# Nanobody design against S-adenosylmethionine decarboxylase

The target is a bacterial S-adenosylmethionine decarboxylase proenzyme, the precursor of an enzyme in polyamine synthesis. The site spans a helix near its C-terminus and the neighboring strands.

Target sequence: MGSTETYGDHFLVDLHGCDASVIGSVEPTQEALLAAAKRCGSTIIKYFFHQFSPTGVSGVILIAESHFSVHTWPENNFVAVDIYTSGEVMKPDIAIAFLQDAFNAQRVEVFRVTRGQIEAGAVQDDE

Starting nanobody (VHH): QVQLQESGGGLVQPGGSLRLSCAASGTTFSNNFVGWYRQAPGKERELVASILVSDSTAYAESVEGRFTISRDNVKNTLYLQMNSLKPEDTAMYYCRDFYDNSWGQGTQVTVSS

The two are predicted to dock like this:
């Protein structure tokens, strides 16, 4: 096939002002992440979510396109999500929008990092 | 104090085009995740188009190939170009800034023969 221009995109998602009761518990956090992954068109392979004591969640979802991951800081009303996609089937914007609503986040920041991009070393120019 | 103001809606025949605008104050679109939603009568709001900070765009399957989202950083304005409009595109269209979770008041699009 034609060569890919990159090996995918990594979306780093910071959700601020989240509902601590939701993001502190594994059940609603897992439900939200799995739903987000489905809505954006990913194919879920396996997943694992861990409940921290006294509160907080970490989790990963292995998808055919790569992965989702989550860490929550209920004490700071904050969630960090990454979405790594290597295909054009997924629509990560849909997942991010869904998660903002599910966590009742007051503010969302999204950073995109291209993986496997060929560049001229550490310089800032684009090809 | 963030204010988003949509405009450009109206009545159009099937196959027609409209361009929606969303002017912002109190925030800067060029640094934000932003998008357009729509809500048809009796349905839930749906995200139809969005732009990330990196200018990557995404579209709902129902509008892909027909709608184009863009932004003008000088005017601090978000646009939705809607071509080949269909009756099922009839809805109230809303601008959303995800950075501060703000919404506009909406602009009505009606596609009717």
């Amino acid at each position: 096939m034609g060569s890919t221009e990159t090996y995918g995109d990594h979306f780093l998602v910071d959700l601020h002002g989240c509902d601590a009761s939701v993001i502190g518990s594994v059940e609603p956090t897992q439900e939200a992440l799995l739903a987000a992954a489905k809505r954006c068109g990913s194919t879920i392979i396996k997943y694992f979510f861990h409940q921290f004591s006294p509160t907080g969640v970490s989790g990963v979802i292995l998808i055919a396109e790569s992965h989702f991951s989550v860490h929550t800081w209920p004490e700071n009303n904050f969630v960090a999500v990454d979405i790594y996609t290597s295909g054009e089937v997924m629509k990560p914007d849909i997942a991010i929008a869904f998660l903002q609503d599910a966590f009742n986040a007051q503010r969302v920041e999204v950073f995109r990092v291209t993986r496997g991009q060929i560049e001229a070393g550490a310089v800032q120019d684009d090809e | 104090q963030v204010q988003l103001q949509e405009s450009g809606g109206g009545l159009v025949q099937p196959g027609g085009s409209l361009r929606l605008s969303c002017a912002a104050s109190g925030t800067t679109f060029s640094n934000n995740f932003v998008g357009w939603y729509r809500q048809a009568p009796g349905k839930e709001r749906e995200l139809v188009a969005s732009i990330l900070v990196s200018d990557s765009t995404a579209y709902a399957e129902s509008v892909e190939g027909r709608f184009t989202i863009s932004r003008d950083n000088v005017k601090n304005t978000l646009y939705l170009q809607m071509n080949s409009l269909k009756p099922e595109d009839t809805a109230m269209y809303y601008c959303r800034d995800f950075y501060d979770n703000s919404w506009g008041q909406g602009t009505q699009v009606t596609v009717s023969s």

Numbering runs sequentially along each chain, not by an antibody scheme, and every swap is in the binder. All structures and outcomes here are computed predictions, which real binding may not follow.

## 1. Ser50 to Ala and Phe98 to Tyr

Ser50 to Ala in CDR2, combined with Phe98 to Tyr in CDR3, is disfavored by the calculation. One swap removes a hydroxyl and the other adds one. Neither the mutant nor the start is placed reliably on the target, so contacts cannot explain the result. The start remains the current lead.

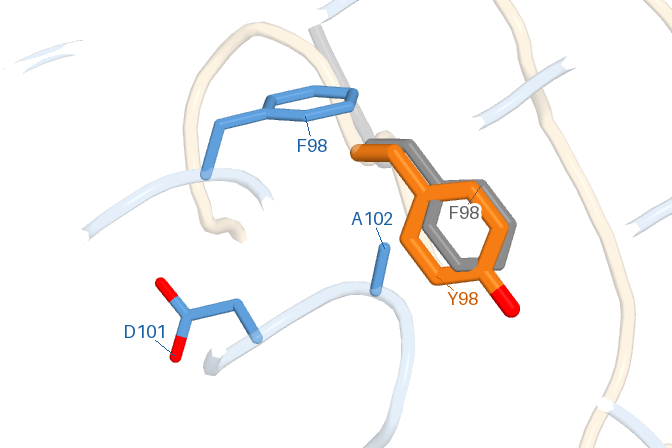
Phe98 to Tyr near target Phe98, Asp101 and Ala102, with the old binder laid onto the new pose (old side chain gray, new orange, target blue). The close-ups each come from a single predicted structure, whose polar contacts are dashed; the text counts only contacts that most of the models share.

## 2. Ser54 to Asp and Tyr59 to Asp

The calculation favors Ser54 to Asp together with Tyr59 to Asp, both in CDR2. A definite binding pose now emerges: Asp54 lies against target Arg112 and forms a salt bridge with it, while the backbone of Asp59 hydrogen-bonds to target Lys91. Acidic groups plausibly suit these two basic residues, though neither swap can be credited alone. This mutant becomes the current lead.

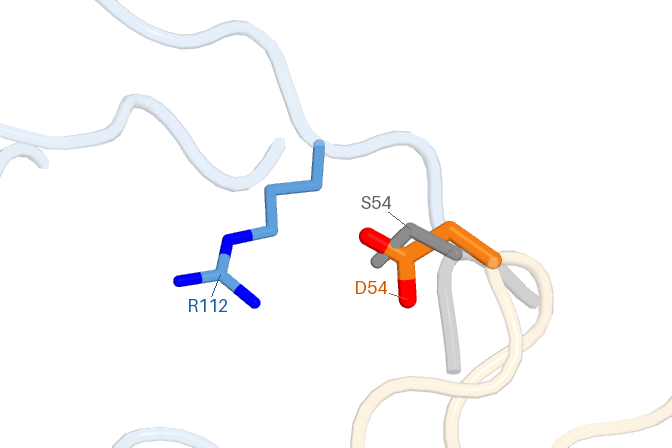
Ser54 to Asp beside target Arg112.

## 3. Ser50 to Ile

Ser50 to Ile in CDR2 is strongly disfavored. The serine sits against target Asp93 and hydrogen-bonds to it, whereas the mutant has no dependable pose. Isoleucine cannot supply that bond and probably crowds the carboxylate with nonpolar bulk. Ser50 stays.

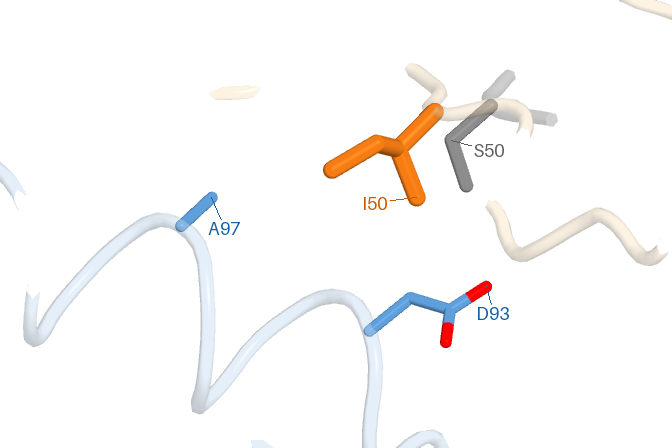
Ser50 to Ile near target Asp93 and Ala97.

## 4. Phe33 to Tyr

In CDR1, Phe33 to Tyr is heavily disfavored by the calculation. The phenylalanine rests on Asp93 and Ile96 of the target helix, and with tyrosine the placement becomes uncertain. The ring may fit too snugly to accept an added hydroxyl, so the current lead stands.

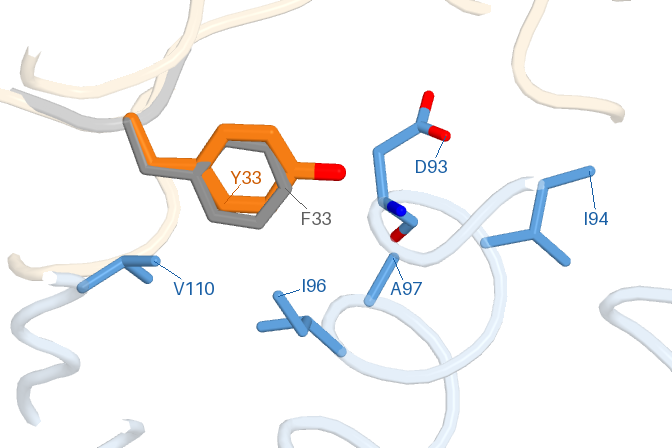
Phe33 to Tyr laid onto the earlier pose, with target Asp93, Ile94, Ile96, Ala97 and Val110.

## 5. Phe98 to Leu

The calculation disfavors Phe98 to Leu. This CDR3 ring covers target Ala97 and Gln100, and its backbone hydrogen-bonds to Gln100. The leucine mutant no longer docks convincingly, which suggests that hydrophobicity alone cannot replace a broad, flat ring. Phe98 is retained.

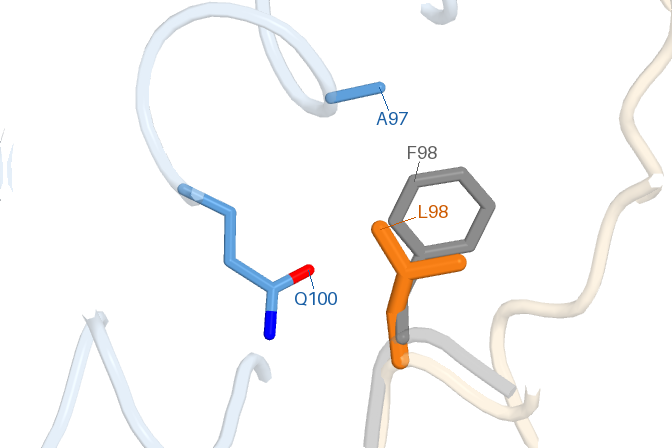
Phe98 to Leu beside target Ala97 and Gln100.

## 6. Tyr99 to Asn

Tyr99 to Asn in CDR3 leaves the calculation essentially indifferent. Tyrosine lies across Arg107 and Glu109 on the target strand, while the shorter asparagine only grazes target Gln106, Arg107 and Val108. Binder Leu52 gains contact with target Asp93, perhaps offsetting the loss. The ring appears dispensable, but the swap is not carried forward.

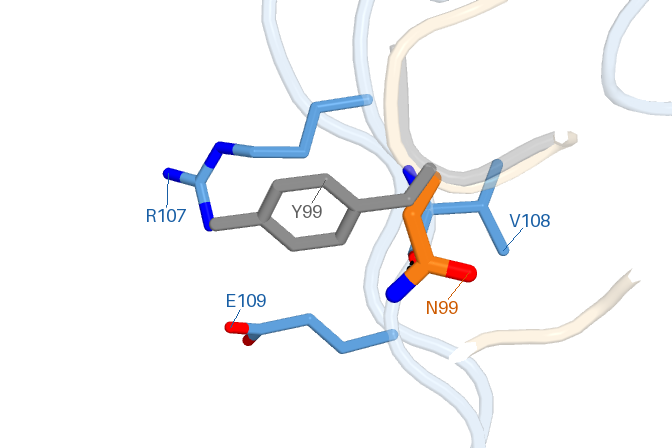
Tyr99 to Asn along target Arg107, Val108 and Glu109.

## 7. Arg96 to Asn

Arg96 to Asn, also in CDR3, is disfavored by a wide margin. Arginine forms a salt bridge with target Asp101, and the mutant finds no reliable position. Asparagine lacks both the charge and the reach, so this ion pair probably helps anchor the binder. Arg96 stays.

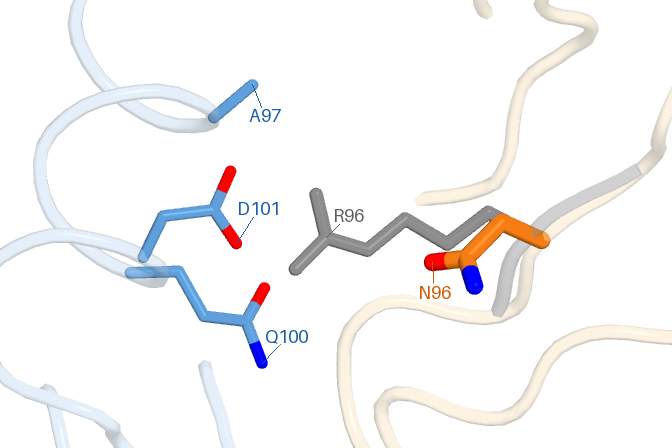
Arg96 to Asn laid onto the earlier pose, with target Ala97, Gln100 and Asp101.

## 8. Asp54 to Asn and Phe98 to Tyr

Pairing Asp54 to Asn in CDR2 with Phe98 to Tyr in CDR3 is strongly disfavored. The first swap removes the charge that pairs with target Arg112, and the second adds a hydroxyl to the ring over target Ala97 and Gln100. The pose becomes doubtful, and either change could be responsible. Both are dropped.

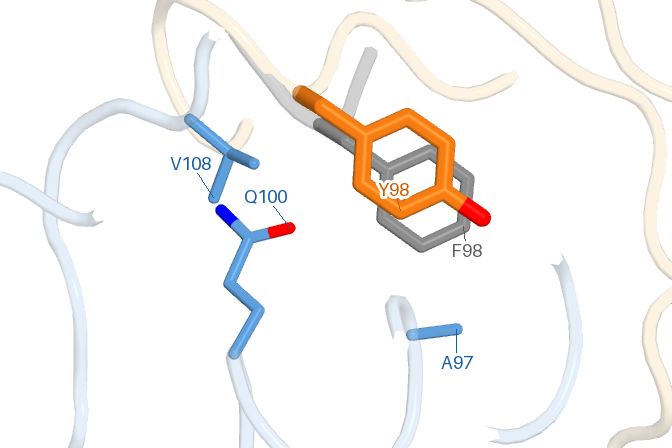
Phe98 to Tyr near target Ala97, Gln100 and Val108.

## 9. Ser56 to Lys

Ser56 to Lys in CDR2 is strongly favored by the calculation. It trades serine's hydrogen bond to target Arg112 for contact with target Phe11, probably through lysine's long hydrocarbon stem. Binder Leu52 also settles onto target Pro92, Asp93 and Ile96, while Asp54 stops pressing against Arg112. The broader nonpolar contact likely outweighs these losses, and the mutant takes over as the current lead.

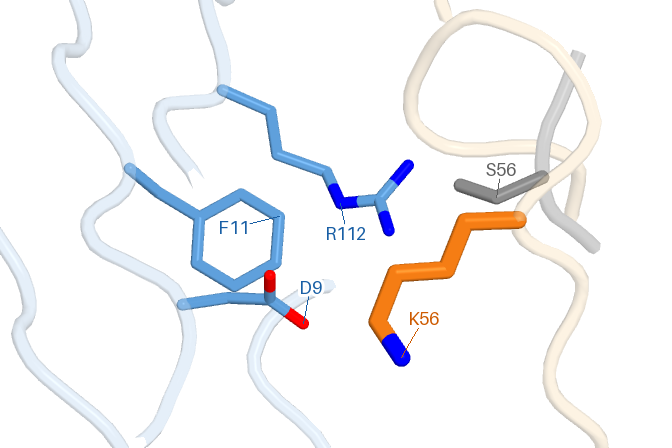
Ser56 to Lys with target Asp9, Phe11 and Arg112.

## 10. Asp100 to Asn

Asp100 to Asn in CDR3 is neither favored nor disfavored. Both side chains merely brush target Gln106, so the charge seems unimportant at this edge. Binder Asn101 gains a hydrogen bond to the backbone of target Ala105 and contact with Gln106, without a net benefit. The current lead is unchanged.

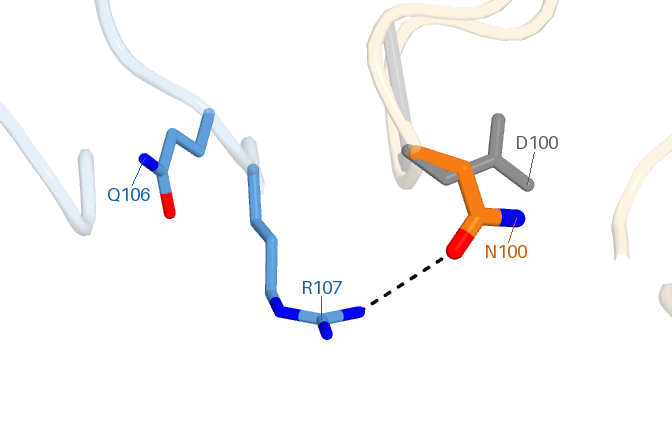
Asp100 to Asn near target Gln106 and Arg107.

## 11. Asp59 to Gln

The calculation is about even on Asp59 to Gln in CDR2. In the current lead, Asp59 meets target Lys91 through both a salt bridge and a backbone hydrogen bond. Glutamine keeps only the latter, while binder Asn101 again reaches target Ala105 and Gln106. The salt bridge seems to add little, and Asp59 stays.

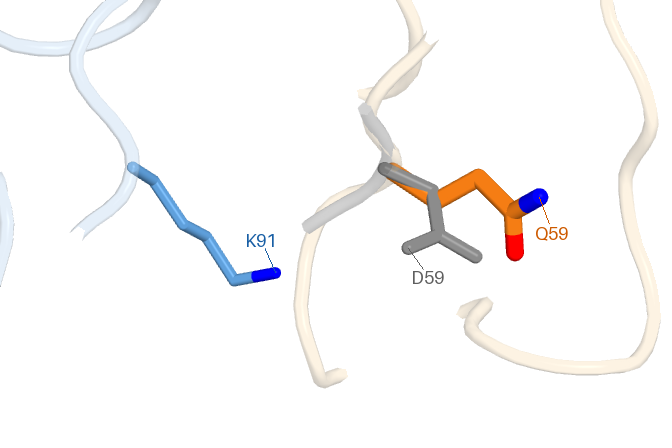
Asp59 to Gln beside target Lys91.

## 12. Lys56 to Trp

Lys56 to Trp in CDR2 is favored by the calculation. Lysine touches target Phe11, and tryptophan covers both Phe11 and Pro92. Its large indole probably matches these nonpolar rings better than a flexible, charged chain does. Although binder Asp59 loses its salt bridge to target Lys91, this mutant is the new current lead.

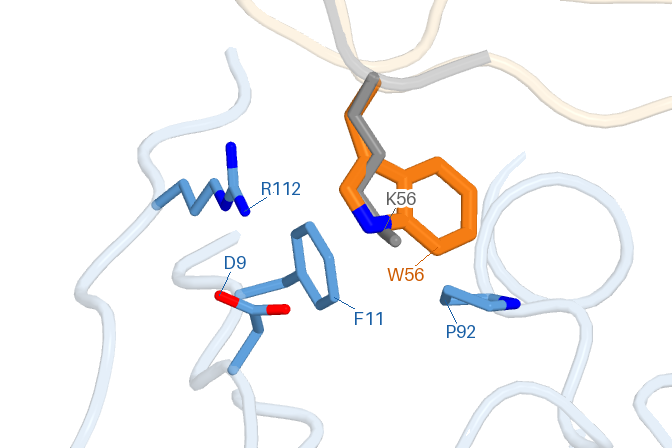
Lys56 to Trp with target Asp9, Phe11, Pro92 and Arg112.

## 13. Phe33 to Tyr and Arg96 to Ser

Together, Phe33 to Tyr in CDR1 and Arg96 to Ser in CDR3 are sharply disfavored. Tyr33 keeps target Asp93, Ile96 and Val110 but loses Ala97, and Ser96 gives up the salt bridge to target Asp101 with no lasting contact in its place.

CDR2 changes too: Leu52 leaves target Phe11, Pro92 and Asp93 for Arg112, Asp54 pairs with Arg112, and Ala58 meets Asp93. The result agrees with mutants 4 and 7, although the blame cannot be divided. Neither swap is kept.

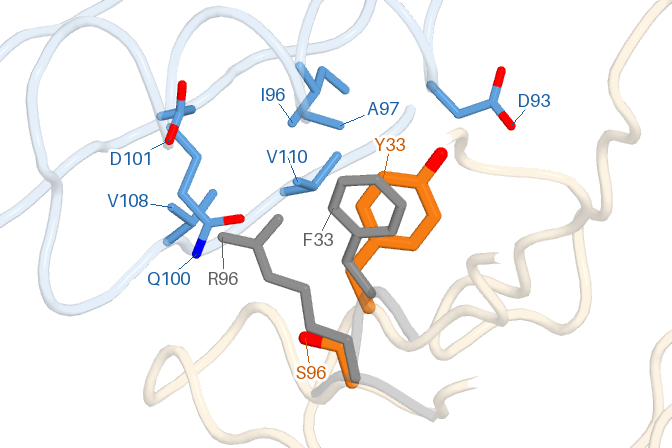
Phe33 to Tyr and Arg96 to Ser with target Asp93, Ile96, Ala97, Gln100, Asp101, Val108 and Val110.

## 14. Phe33 to Trp and Asn101 to Arg

The calculation strongly disfavors Phe33 to Trp in CDR1 with Asn101 to Arg in CDR3. Trp33 keeps the phenylalanine's contacts and adds target Val108. Where Asn101 only skims the surface, Arg101 hydrogen-bonds to target Asn104 and lies against it and Gln106. Binder Asp54 and Arg96 also gain polar links, to target Arg112 and Gln100 respectively.

However, binder Leu52 comes away from target Pro92, Asp93 and Ile96. The larger ring may displace it, but neither swap is tested alone. The current lead holds.

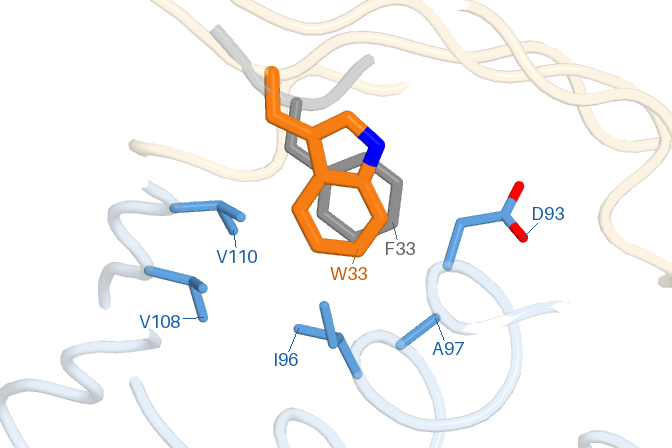
Phe33 to Trp with target Asp93, Ile96, Ala97, Val108 and Val110.

## 15. Phe98 to Glu

Phe98 to Glu in CDR3 is disfavored. Glutamate still touches target Gln100 and keeps the backbone hydrogen bond to it, but loses contact with target Ala97 and a backbone-to-backbone bond with Val108. As with leucine, the ring's shape seems to be missed, and a carboxylate is a poor partner for alanine. Phe98 remains.

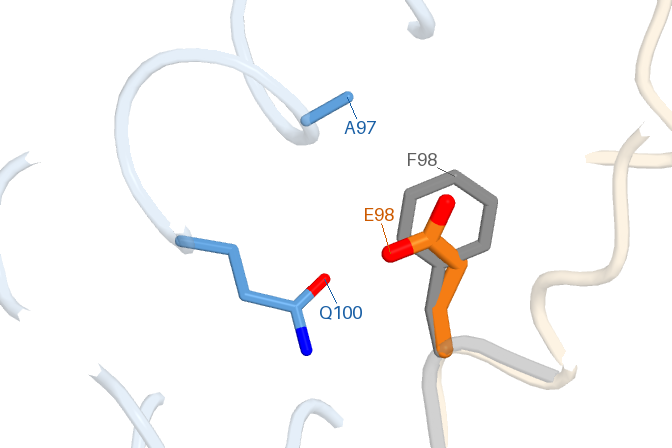
Phe98 to Glu beside target Ala97 and Gln100.

## 16. Asp59 to Tyr

Asp59 to Tyr, which restores the starting CDR2 residue, makes little difference to the calculation. The backbone hydrogen bond to target Lys91 persists, as it does with glutamine, so the side chain appears secondary. Binder Glu64 picks up a salt bridge with Lys91, while Phe33 loses touch with target Ala97. The current lead keeps Asp59.

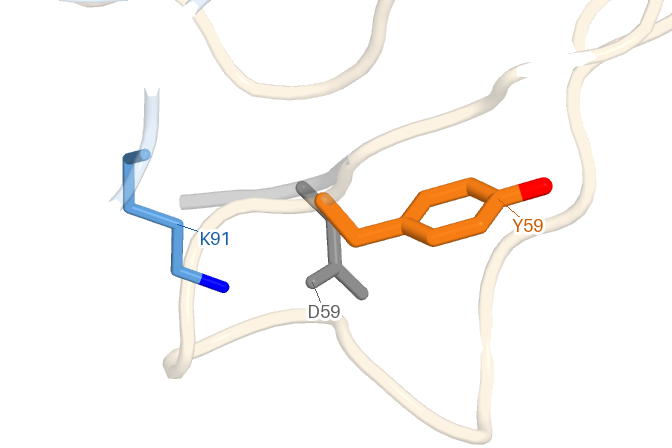
Asp59 to Tyr beside target Lys91.

## 17. Ala58 to Gly

The calculation favors Ala58 to Gly in CDR2. Both residues make only glancing contact with target Asp93, so contacts do not explain the gain. Glycine may give the backbone more freedom to settle against the helix. The swap is kept.

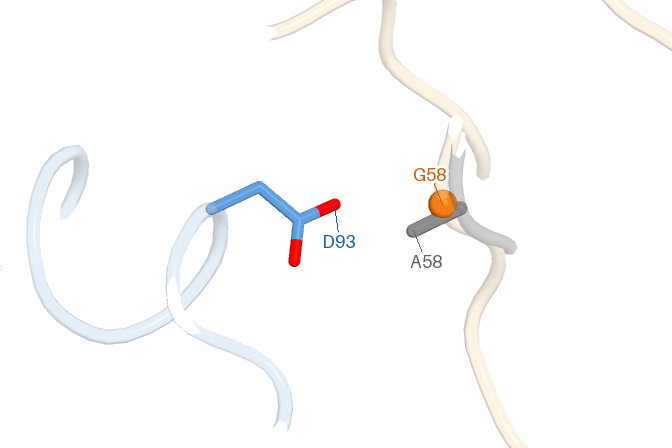
Ala58 to Gly near target Asp93.

## The best design

Mutant 17 is the best overall, strongly favored over the start and with a confidently predicted interface. It carries Asp54, Trp56, Gly58 and Asp59, all in CDR2.

Final sequence: QVQLQESGGGLVQPGGSLRLSCAASGTTFSNNFVGWYRQAPGKERELVASILVDDWTGDAESVEGRFTISRDNVKNTLYLQMNSLKPEDTAMYYCRDFYDNSWGQGTQVTVSS

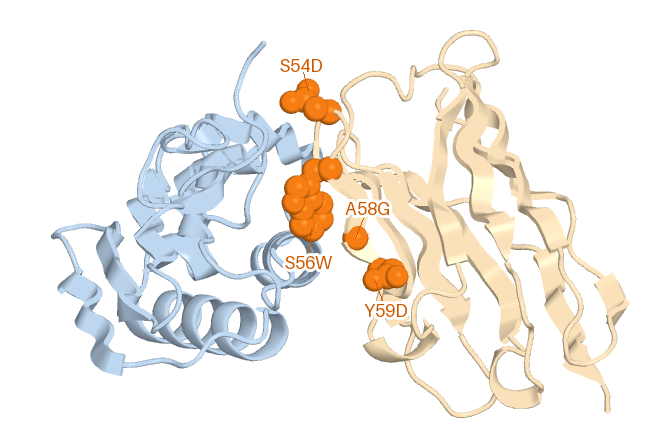
The final complex, target pale blue and binder pale orange, with side chains that differ from the start as orange spheres.

## What this target wants

The predictions favor nonpolar cover over target Phe11, Pro92, Ile96 and Val110, shared among binder Phe33, Leu52, Val53 and a large residue at 56, where tryptophan does best. Binder Phe98 covers target Ala97 and Gln100, and the backbone at 98 and 99 pairs with target Val108.

Around this core, they favor a small hydrogen-bonding serine at 50 facing target Asp93, arginine at 96 facing target Asp101, and glycine at 58. An acidic CDR2 residue meets target Arg112, though in the final model it is Asp55 rather than Asp54. Binder positions 59, 99 and 100 tolerate the replacements tried.

The calculation argues against enlarging Phe33, putting nonpolar bulk at 50, shortening Arg96 or replacing Phe98. Extra polar contacts at the rim do not rescue the mutants in which Leu52 pulls away from the target helix.